Computed variants of an antibody Fv against a helix-turn-helix domain-containing protein

The target, a helix-turn-helix domain-containing protein, presents a difficult mix of chemistry. Its acidic residues Asp55, Asp59, Asp60, Glu62 and Asp63 lie close to basic Arg51 and Arg61, while Leu58, Trp30 and Trp57 offer greasy contact area. A binder must therefore meet charges of both signs without placing like beside like, and still cover the nonpolar patches. Structures and changes in binding alike were computed, not measured in the lab.

Target sequence: MTTATRSRTMLTLAEVCEELSISRSTFYDWRAKRRAPRCIKLPNGDLRIRRSDLDHWLDDREDAA

Starting antibody, heavy and light chains: VH: QVQLVQSGAEVKKPGSSVKVSCKASGGTLKNQKVSWVRQAPGQGLEWMGWIFFSSGETNYAQKFQGRVIITADESSNTAYMELNSLKSEDTAVYYCAKGGEPDLDIEVPSGGGGFAIWGQGTMVTVSS VL: DIVLTQTPLSLPVSLGDQASISCRSSQSLLNSNGNNLLHWYLQKPGQSPKLLIYKASNRFSGVPDRFSGSGSGTDFTLKISRVEAEDLGVYFCSQNTKKSPITFGAGTKLELK

A model of the two together, with the target as the first chain:
């Protein structure tokens, strides 16, 4: 429960962009190319990203070099 | 470069518990996965589990399920591994380890690299 | 769980020899993106393991070019073109595919004859 609660924390697009040091246009380009983390689209059109989905997306991109 | 510094050696009695810390310096563990790996004397390496630092999501090897608790404290940049109900067979060096930094410029995800960074190890001796 | 079988378990060499260590996996380590998630480590006595080769064939930073990795799918090889004294120790392969918990081979001890 507690672990699942933290992993379900929803980030706004602005928060993700700040954490990754990218622009919103970069994120939308990733999304258009199906490279972005999984997004949840709210009824008002805003995007949310679960913390757990961002974690797994970053994990797949770890590189030793 | 990130460095992982672990807590000191411990001597424990059977049936007790141990909690080993792994503090990162030179960088943050935010958004990163930390694994725990142990090595009994003269033996190979055995993965125990990992934690995603930010979400707190864990994954444990089945052998340790129910006995191991891996936690993270973002404020101290420290991961912890607690092993309960200790037996003599748990005598080992315990390592924390992590992969490298994410590369956001790759078009196709690699699936992750190996353990690029290891702590110095913590000897845990379980004896009467 | 994916089992990694290393051969040989002990490899006696003279300095200057070429050495070759095999790691065979019970399942393919090729992920959906074409990457082989097989990594090689060296552990010297009293030290933590150190990454040598990641994703089958990529040398980690600071690793001499006498180390090379090859293979795909289930069969992988680590080669040392000319063994030096600093290369002695135990070599481990490891996989981190999402099909299985992370596992390691039993190790190969590279030692002087």
């Amino acid at each position: 429960m507690t672990t699942a609660t933290r992993s379900r924390t929803m980030l706004t697009l602005a928060e993700v962009c700040e954490e990754l040091s990218i622009s919103r246009s970069t994120f939308y380009d990733w999304r258009a190319k199906r490279r972005a983390p999984r997004c949840i689209k709210l009824p008002n059109g805003d995007l949310r990203i679960r913390r757990s989905d961002l974690d797994h997306w970053l994990d797949d991109r770890e590189d030793a070099a | 470069q990130v460095q992982l510094v672990q807590s000191g050696a411990e001597v424990k009695k059977p049936g007790s518990s141990v909690k080993v810390s792994c503090k990162a310096s030179g960088g943050t563990l935010k958004n990163q996965k930390v694994s725990w790996v142990r090595q009994a004397p003269g033996q190979g390496l055995e993965w125990m589990g990992w934690i995603f630092f930010s979400s707190g999501e864990t994954n444990y090897a089945q052998k340790f399920q129910g006995r191991v608790i891996i936690t993270a404290d973002e404020s101290s940049n420290t991961a912890y591994m607690e092993l309960n109900s200790l037996k003599s067979e748990d005598t080992a060096v315990y390592y924390c380890a992590k992969g490298g930094e994410p590369d956001l410029d790759i078009e196709v995800p690699s699936g992750g690299g190996g353990f690029a960074i290891w702590g110095q190890g913590t000897m845990v001796t379980v004896s009467s | 769980d994916i089992v990694l079988t290393q051969t040989p378990l002990s490899l006696p060499v003279s300095l200057g020899d070429q050495a070759s260590i095999s790691c065979r996996s019970s399942q393919s380590l090729l992920n959906s993106n074409g990457n082989n998630l097989l990594h090689w480590y060296l552990q010297k006595p009293g030290q933590s393991p150190k990454l040598l080769i990641y994703k089958a064939s990529n040398r980690f930073s600071g690793v001499p070019d006498r180390f090379s990795g090859s293979g795909s799918g289930t069969d992988f090889t680590l080669k040392i073109s000319r063994v030096e004294a600093e290369d002695l120790g135990v070599y481990f392969c490891s996989q981190n595919t999402k099909k299985s918990p992370i596992t390691f081979g039993a190790g190969t001890k590279l030692e002087l004859k």

Residues are numbered sequentially along each chain. In the starting model, heavy-chain Lys30 and Lys33 (CDR-H1) formed salt bridges with target Glu19 and Asp59, and heavy-chain Phe52 (CDR-H2) packed against Asp55, His56 and Asp59. The long CDR-H3 ran along target residues 60 to 63, largely through backbone hydrogen bonds. Light-chain Lys55 and Lys98 paired with acidic target residues. Each variant was compared with the reference, the best design so far, and replaced it only if predicted to bind better.

The binder was first altered by heavy-chain Gly99Asn, and its predicted grip on the target was greatly loosened. Gly99, in CDR-H3, had made only slight contact with target Glu62. The variant's residue could not be placed with confidence, so the contacts do not explain the loss. One possibility is that the loop had no room for a side chain here. The starting design remained the reference.

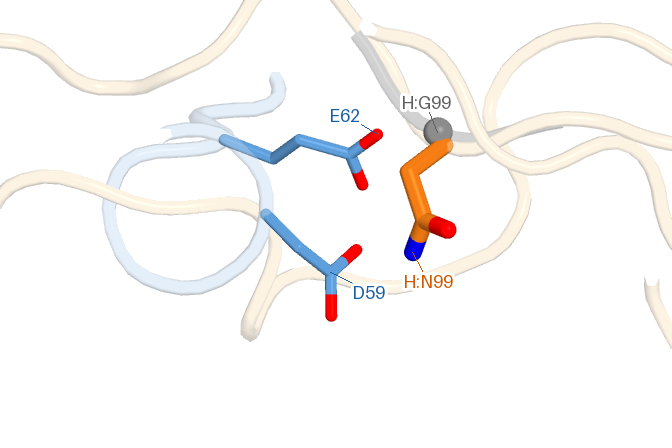
Close-up of heavy-chain Gly99Asn laid onto the earlier design's pose, with the old side chain in gray, the new one in orange and target residues Asp59 and Glu62 in blue. Here and below, any dashes link polar atoms that lie close in one sampled model; a bond that most other predictions lack is treated as absent in the text.

Heavy-chain Asp103Asn left the antibody a stronger binder, by prediction. Residue 103, in CDR-H3, kept its backbone pairing with target Arg61 and gained a further backbone hydrogen bond to it. Nearby, heavy-chain Gly100 paired with Asp63 and Ile106 shifted its packing from Arg61 to Trp30, although Leu104 lost a backbone bond to Arg35. Asparagine is close to aspartate in size but uncharged, which may have eased the loop's fit beside the target's acidic residues. This variant became the reference.

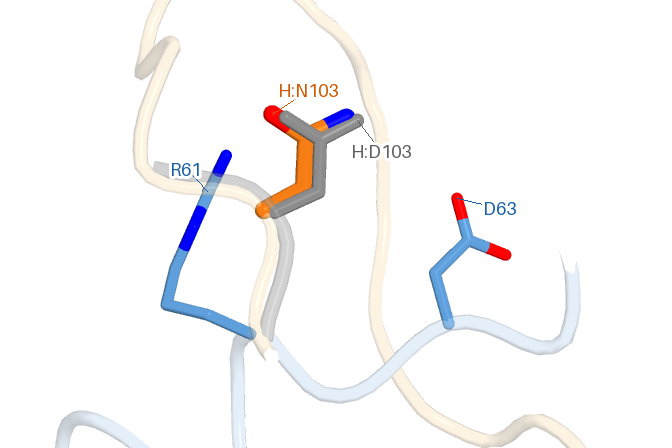
Close-up of heavy-chain Asp103Asn, with target residues Arg61 and Asp63.

The predicted effect of heavy-chain Gly100Lys on binding was detrimental. In the reference, Gly100 (CDR-H3) paired with target Asp63 through its backbone. Lysine gave up that bond and instead packed on Asp63 and Ala64, with no salt bridge modelled. The backbone bonds from heavy-chain Asn103 and Asp105 to Arg61 were reduced or lost as well. A long side chain probably disturbed the backbone pairing more than its positive charge helped. The mutation was not kept.

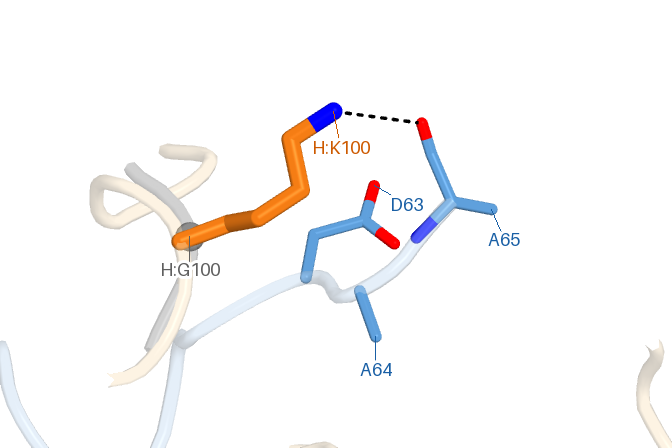
Close-up of heavy-chain Gly100Lys, with target residues Asp63, Ala64 and Ala65.

In the heavy-chain Gly111Ile variant, recognition of the target was predicted to be much poorer. Gly111, also in CDR-H3, had paired backbone to backbone with target Glu62. Isoleucine had no reliable placement in the model, so its new contacts are unknown. Its bulk, where glycine has no side chain, is a plausible cause. The reference stood.

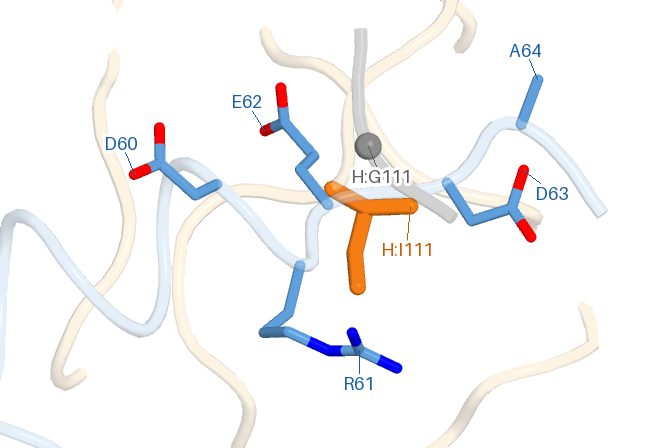
Close-up of heavy-chain Gly111Ile laid onto the earlier design's pose, with target residues Asp60, Arg61, Glu62, Asp63 and Ala64.

For the heavy-chain Ser110Tyr variant, the predicted strength of binding shrank. Ser110 (CDR-H3) had made only light contact with target residues 60 to 63. Tyrosine gained a backbone pairing with Asp60, and heavy-chain Asn103 formed a new hydrogen bond to Asp63. Against this, Asn103 lost a backbone bond to Arg61, Pro102 lost its packing on Arg61, and Ser55 lost a backbone bond to Asp55. The larger side chain probably shifted the loop at a net cost. The design reverted to the reference.

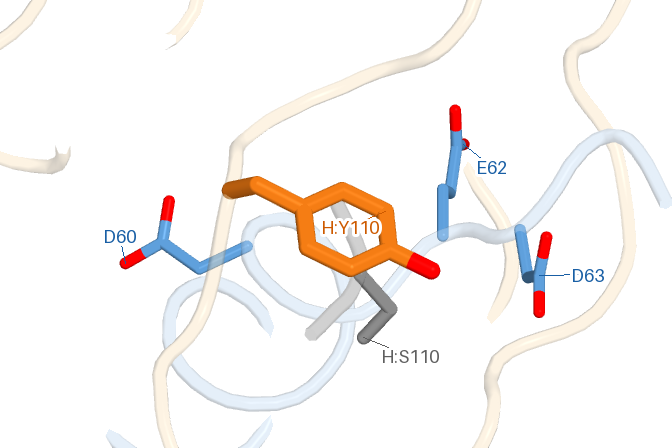
Close-up of heavy-chain Ser110Tyr, with the old binder laid onto the new pose and target residues Asp60, Glu62 and Asp63.

Heavy-chain Gly56Tyr on the target was a probable wash, with predicted binding about the same. Gly56, in CDR-H2, had scarcely met target Arg6, whereas tyrosine packed on it. Heavy-chain Ser54 and Glu74 also gained contacts with Arg6, the latter a salt bridge. These additions brought no predicted benefit, perhaps because they lay at the margin of the interface. The variant was not carried forward.

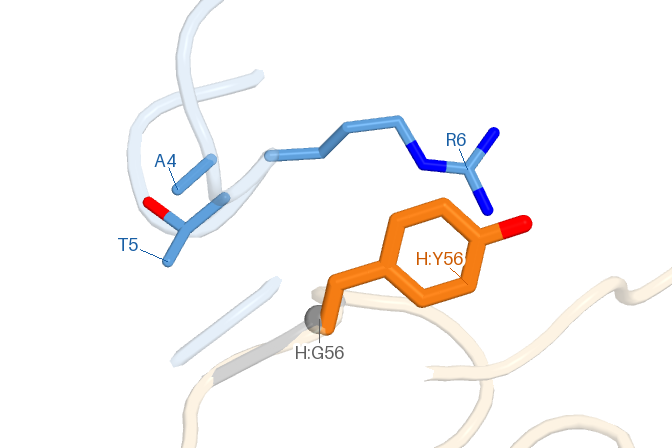
Close-up of heavy-chain Gly56Tyr, with target residues Ala4, Thr5 and Arg6.

The binder was next altered by heavy-chain Gly100Asp, and its grip was predicted to be far looser. This was the same CDR-H3 glycine that paired with target Asp63. The aspartate could not be modelled with confidence, so no contact accounts directly for the result. It would have put a negative charge near Asp63, and, like lysine at this position, a side chain where there had been none. The reference did not change.

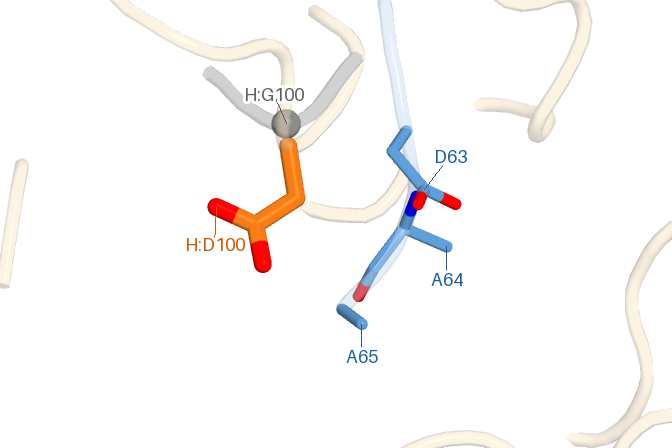
Close-up of heavy-chain Gly100Asp laid onto the earlier design's pose, with target residues Asp63, Ala64 and Ala65.

Heavy-chain Glu101Arg left the antibody a much weaker binder, by prediction. Glu101 (CDR-H3) had met target Asp63 through its backbone. Arginine might have been expected to suit an acidic neighbor, yet the model gave it no dependable position. The contacts do not explain the loss, and charge attraction alone would have predicted the opposite. The glutamate was retained.

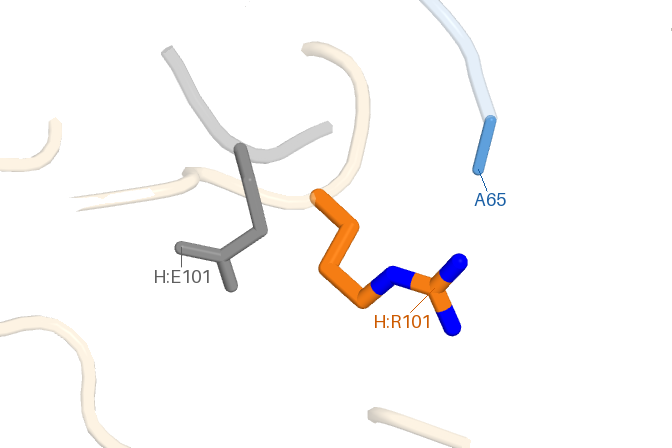
Close-up of heavy-chain Glu101Arg, with target residue Ala65.

The predicted effect of heavy-chain Gln32Arg on binding was favorable. Gln32, in CDR-H1, had no steady contact with the target, and arginine made only a light one with Leu58 and Glu62. Light-chain Tyr54 gained packing on Ala65, while heavy-chain Gly111 lost its backbone pairing with Glu62. A positive charge near Glu62 may have helped, though no salt bridge was modelled and the direct contacts are too slight to settle the matter. The reference now carried Gln32Arg + Asp103Asn.

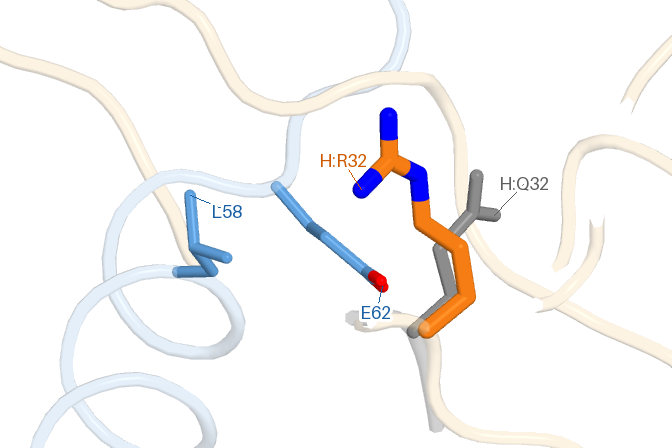
Close-up of heavy-chain Gln32Arg, with target residues Leu58 and Glu62.

In the heavy-chain Asn31Gln variant, recognition of the target was predicted to be poorer. Asn31 (CDR-H1) had hydrogen-bonded to both Glu19 and Arg51 of the target while packing on Leu58. Glutamine kept the bond to Glu19 and the packing but lost Arg51. In CDR-H3, backbone bonds to Arg61 from heavy-chain Asn103 and Asp105 also disappeared. The two side chains share the same polar group, so the extra length probably cost the second bond. Asparagine was kept.

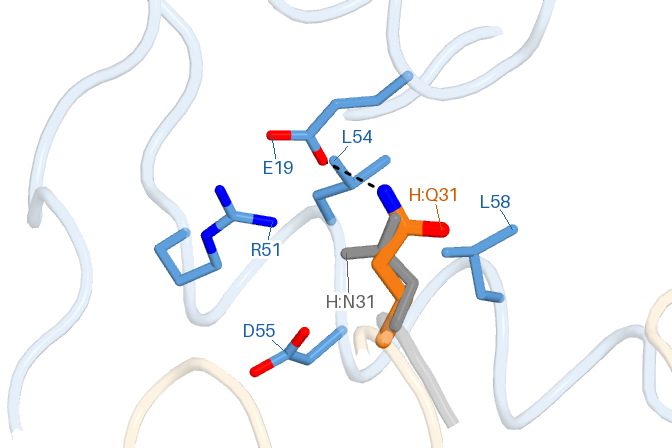
Close-up of heavy-chain Asn31Gln, with target residues Glu19, Arg51, Leu54, Asp55 and Leu58.

For the heavy-chain Ser54Glu variant, the predicted strength of binding shrank. Ser54 (CDR-H2) had packed on target Arg51. Glutamate formed a salt bridge with that arginine but also brought a like charge close to Glu19. Heavy-chain Lys30 lost its salt bridge with Glu19, Asn31 its bond to Arg51, and Ser55 its backbone bond to Asp55. The new attraction probably did not repay the repulsion and the lost partners. The mutation was dropped.

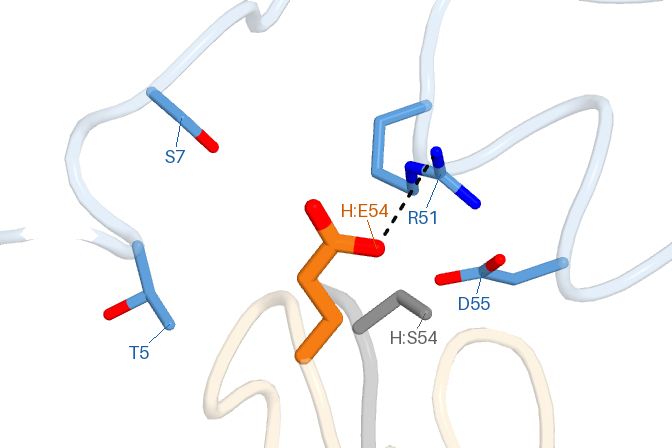
Close-up of heavy-chain Ser54Glu, with target residues Thr5, Ser7, Arg51 and Asp55.

Heavy-chain Gly113Arg on the target was a probable impairment. Gly113 (CDR-H3) had only brushed target residues 62 to 64. The arginine side chain hydrogen-bonded to the backbone of Glu62 and Asp63 and packed on Asp63 and Ala64. Yet light-chain Lys55 lost its salt bridge with Asp63, and light-chain Lys98 lost the one with Asp59. The added positive charge may have competed with these lysines for the same acidic residues. The reference held.

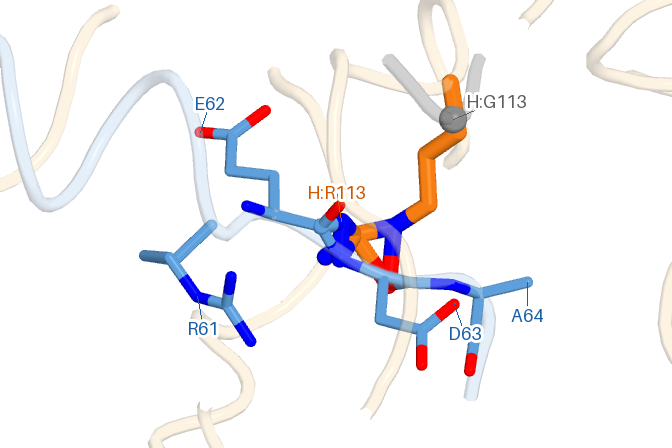
Close-up of heavy-chain Gly113Arg, with target residues Arg61, Glu62, Asp63 and Ala64.

The binder was then altered by heavy-chain Phe52Ile, and its predicted grip was greatly loosened. Phe52 (CDR-H2) had packed across target Asp55, His56 and Asp59, but isoleucine reached only Asp55. The salt bridge between heavy-chain Lys30 and Glu19 was also lost. The smaller, non-aromatic side chain probably covered too little of the surface. Phenylalanine stayed in the reference.

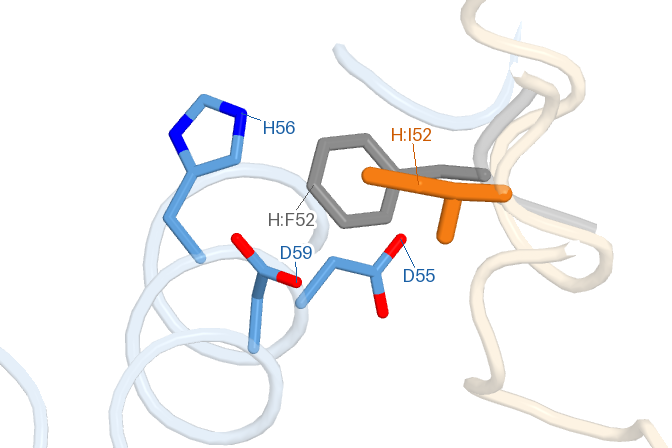
Close-up of heavy-chain Phe52Ile, with target residues Asp55, His56 and Asp59.

Heavy-chain Ser55Asp left the antibody a much weaker binder, by prediction. Ser55 (CDR-H2) had bonded to target Asp55 through both backbone and side chain. Aspartate lost both bonds and set two negative charges close together, so repulsion is the likely reason. Heavy-chain Gly112 also lost its backbone pairing with Glu62. The serine was restored.

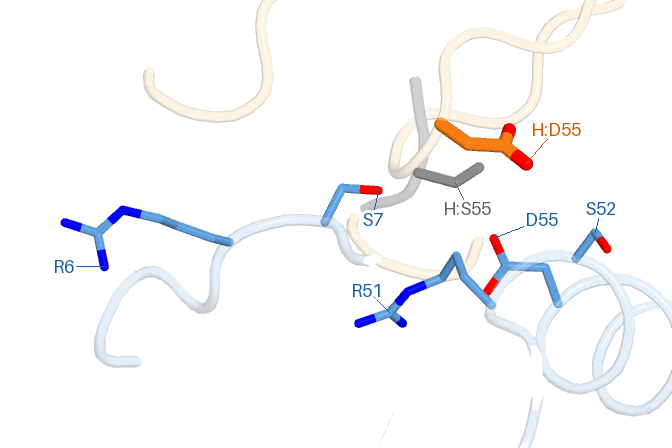
Close-up of heavy-chain Ser55Asp, with target residues Arg6, Ser7, Arg51, Ser52 and Asp55.

The predicted effect of heavy-chain Ser110Arg on binding was detrimental. At this lightly engaged CDR-H3 position, arginine gained a salt bridge with target Asp60 and packed on Asp60 and Arg61, but it also sat near the like charge of Arg61. Backbone bonds to Arg61 from heavy-chain Asn103, Asp105 and Val108 were lost. As with tyrosine here, a large side chain seems to have cost the loop more than it gained. Serine remained.

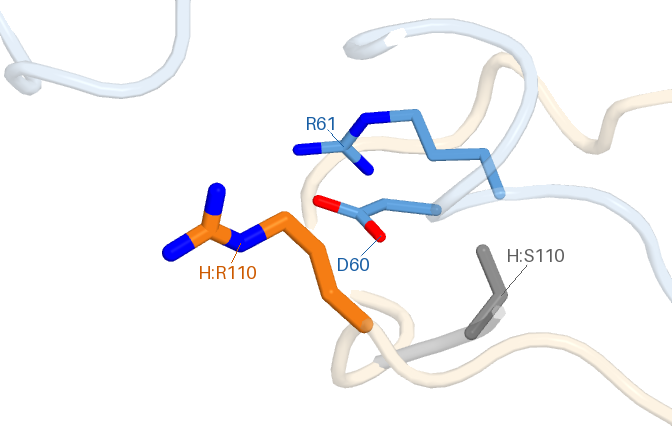
Close-up of heavy-chain Ser110Arg, with the old binder laid onto the new pose and target residues Asp60 and Arg61.

In the heavy-chain Pro102Arg variant, recognition of the target was predicted to be much poorer. Pro102 (CDR-H3) had packed on Leu58, Arg61 and Glu62, but arginine kept only Leu58. The bonds from heavy-chain Lys30 to Glu19 and from Asn31 to Arg51 were lost too. Exchanging a compact nonpolar residue for a positive one beside Arg61 probably weakened the fit. The reference was unchanged.

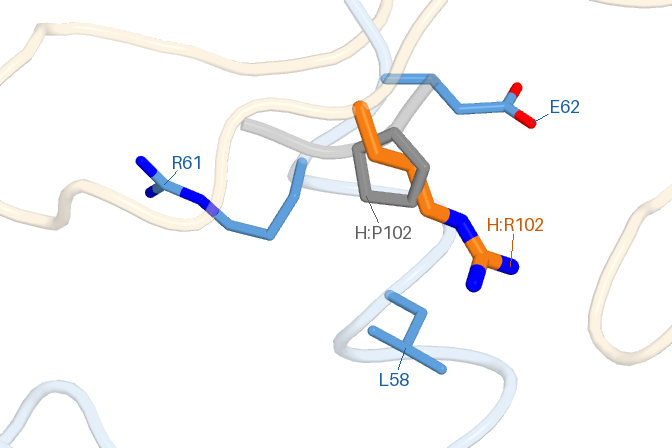
Close-up of heavy-chain Pro102Arg, with target residues Leu58, Arg61 and Glu62.

The best design overall therefore carried heavy-chain Gln32Arg + Asp103Asn. It was predicted to bind far better than the starting antibody, with moderate confidence in the modelled interface.

Best design, heavy and light chains: VH: QVQLVQSGAEVKKPGSSVKVSCKASGGTLKNRKVSWVRQAPGQGLEWMGWIFFSSGETNYAQKFQGRVIITADESSNTAYMELNSLKSEDTAVYYCAKGGEPNLDIEVPSGGGGFAIWGQGTMVTVSS VL: DIVLTQTPLSLPVSLGDQASISCRSSQSLLNSNGNNLLHWYLQKPGQSPKLLIYKASNRFSGVPDRFSGSGSGTDFTLKISRVEAEDLGVYFCSQNTKKSPITFGAGTKLELK

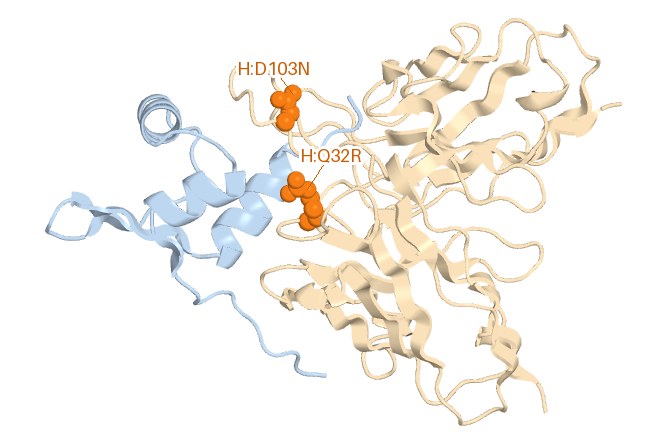
The whole final complex, with the target in pale blue, the binder in pale orange and the side chains that differ from the start as orange spheres.

Taken together, the predictions favor a binder that meets this target with a closely fitted CDR-H3 backbone and a few well-matched side chains. In the heavy chain, Gly99, Gly100, Gly111 and Gly113 were best left as glycine, since every side chain tried there was predicted to hurt, even one that gained contacts. Ser110 likewise favored a small residue over tyrosine or arginine. Pro102 suited its place against Leu58, Arg61 and Glu62, and Glu101 was better kept than changed to arginine, for reasons that remain unclear. At position 103, neutral asparagine was favored over aspartate.

In CDR-H2, position 52 called for a broad aromatic side chain against Asp55, His56 and Asp59. Positions 54 and 55 favored small, polar, uncharged serine, because an acid at either came close to target Glu19 or Asp55. In CDR-H1, Asn31 had the right length to reach both Glu19 and Arg51, and arginine at position 32 was favored, though its direct contacts were slight. Heavy-chain Lys30 and Lys33, with light-chain Lys55 and Lys98, appeared to answer the target's acidic residues, but none of these lysines was itself varied.

The main things to avoid were negative charge beside the target's acids, bulk in the glycine-rich loop, and new charged contacts that disrupt existing ones. Extra contact alone was no guide: tyrosine at position 56 reached Arg6 with no predicted gain.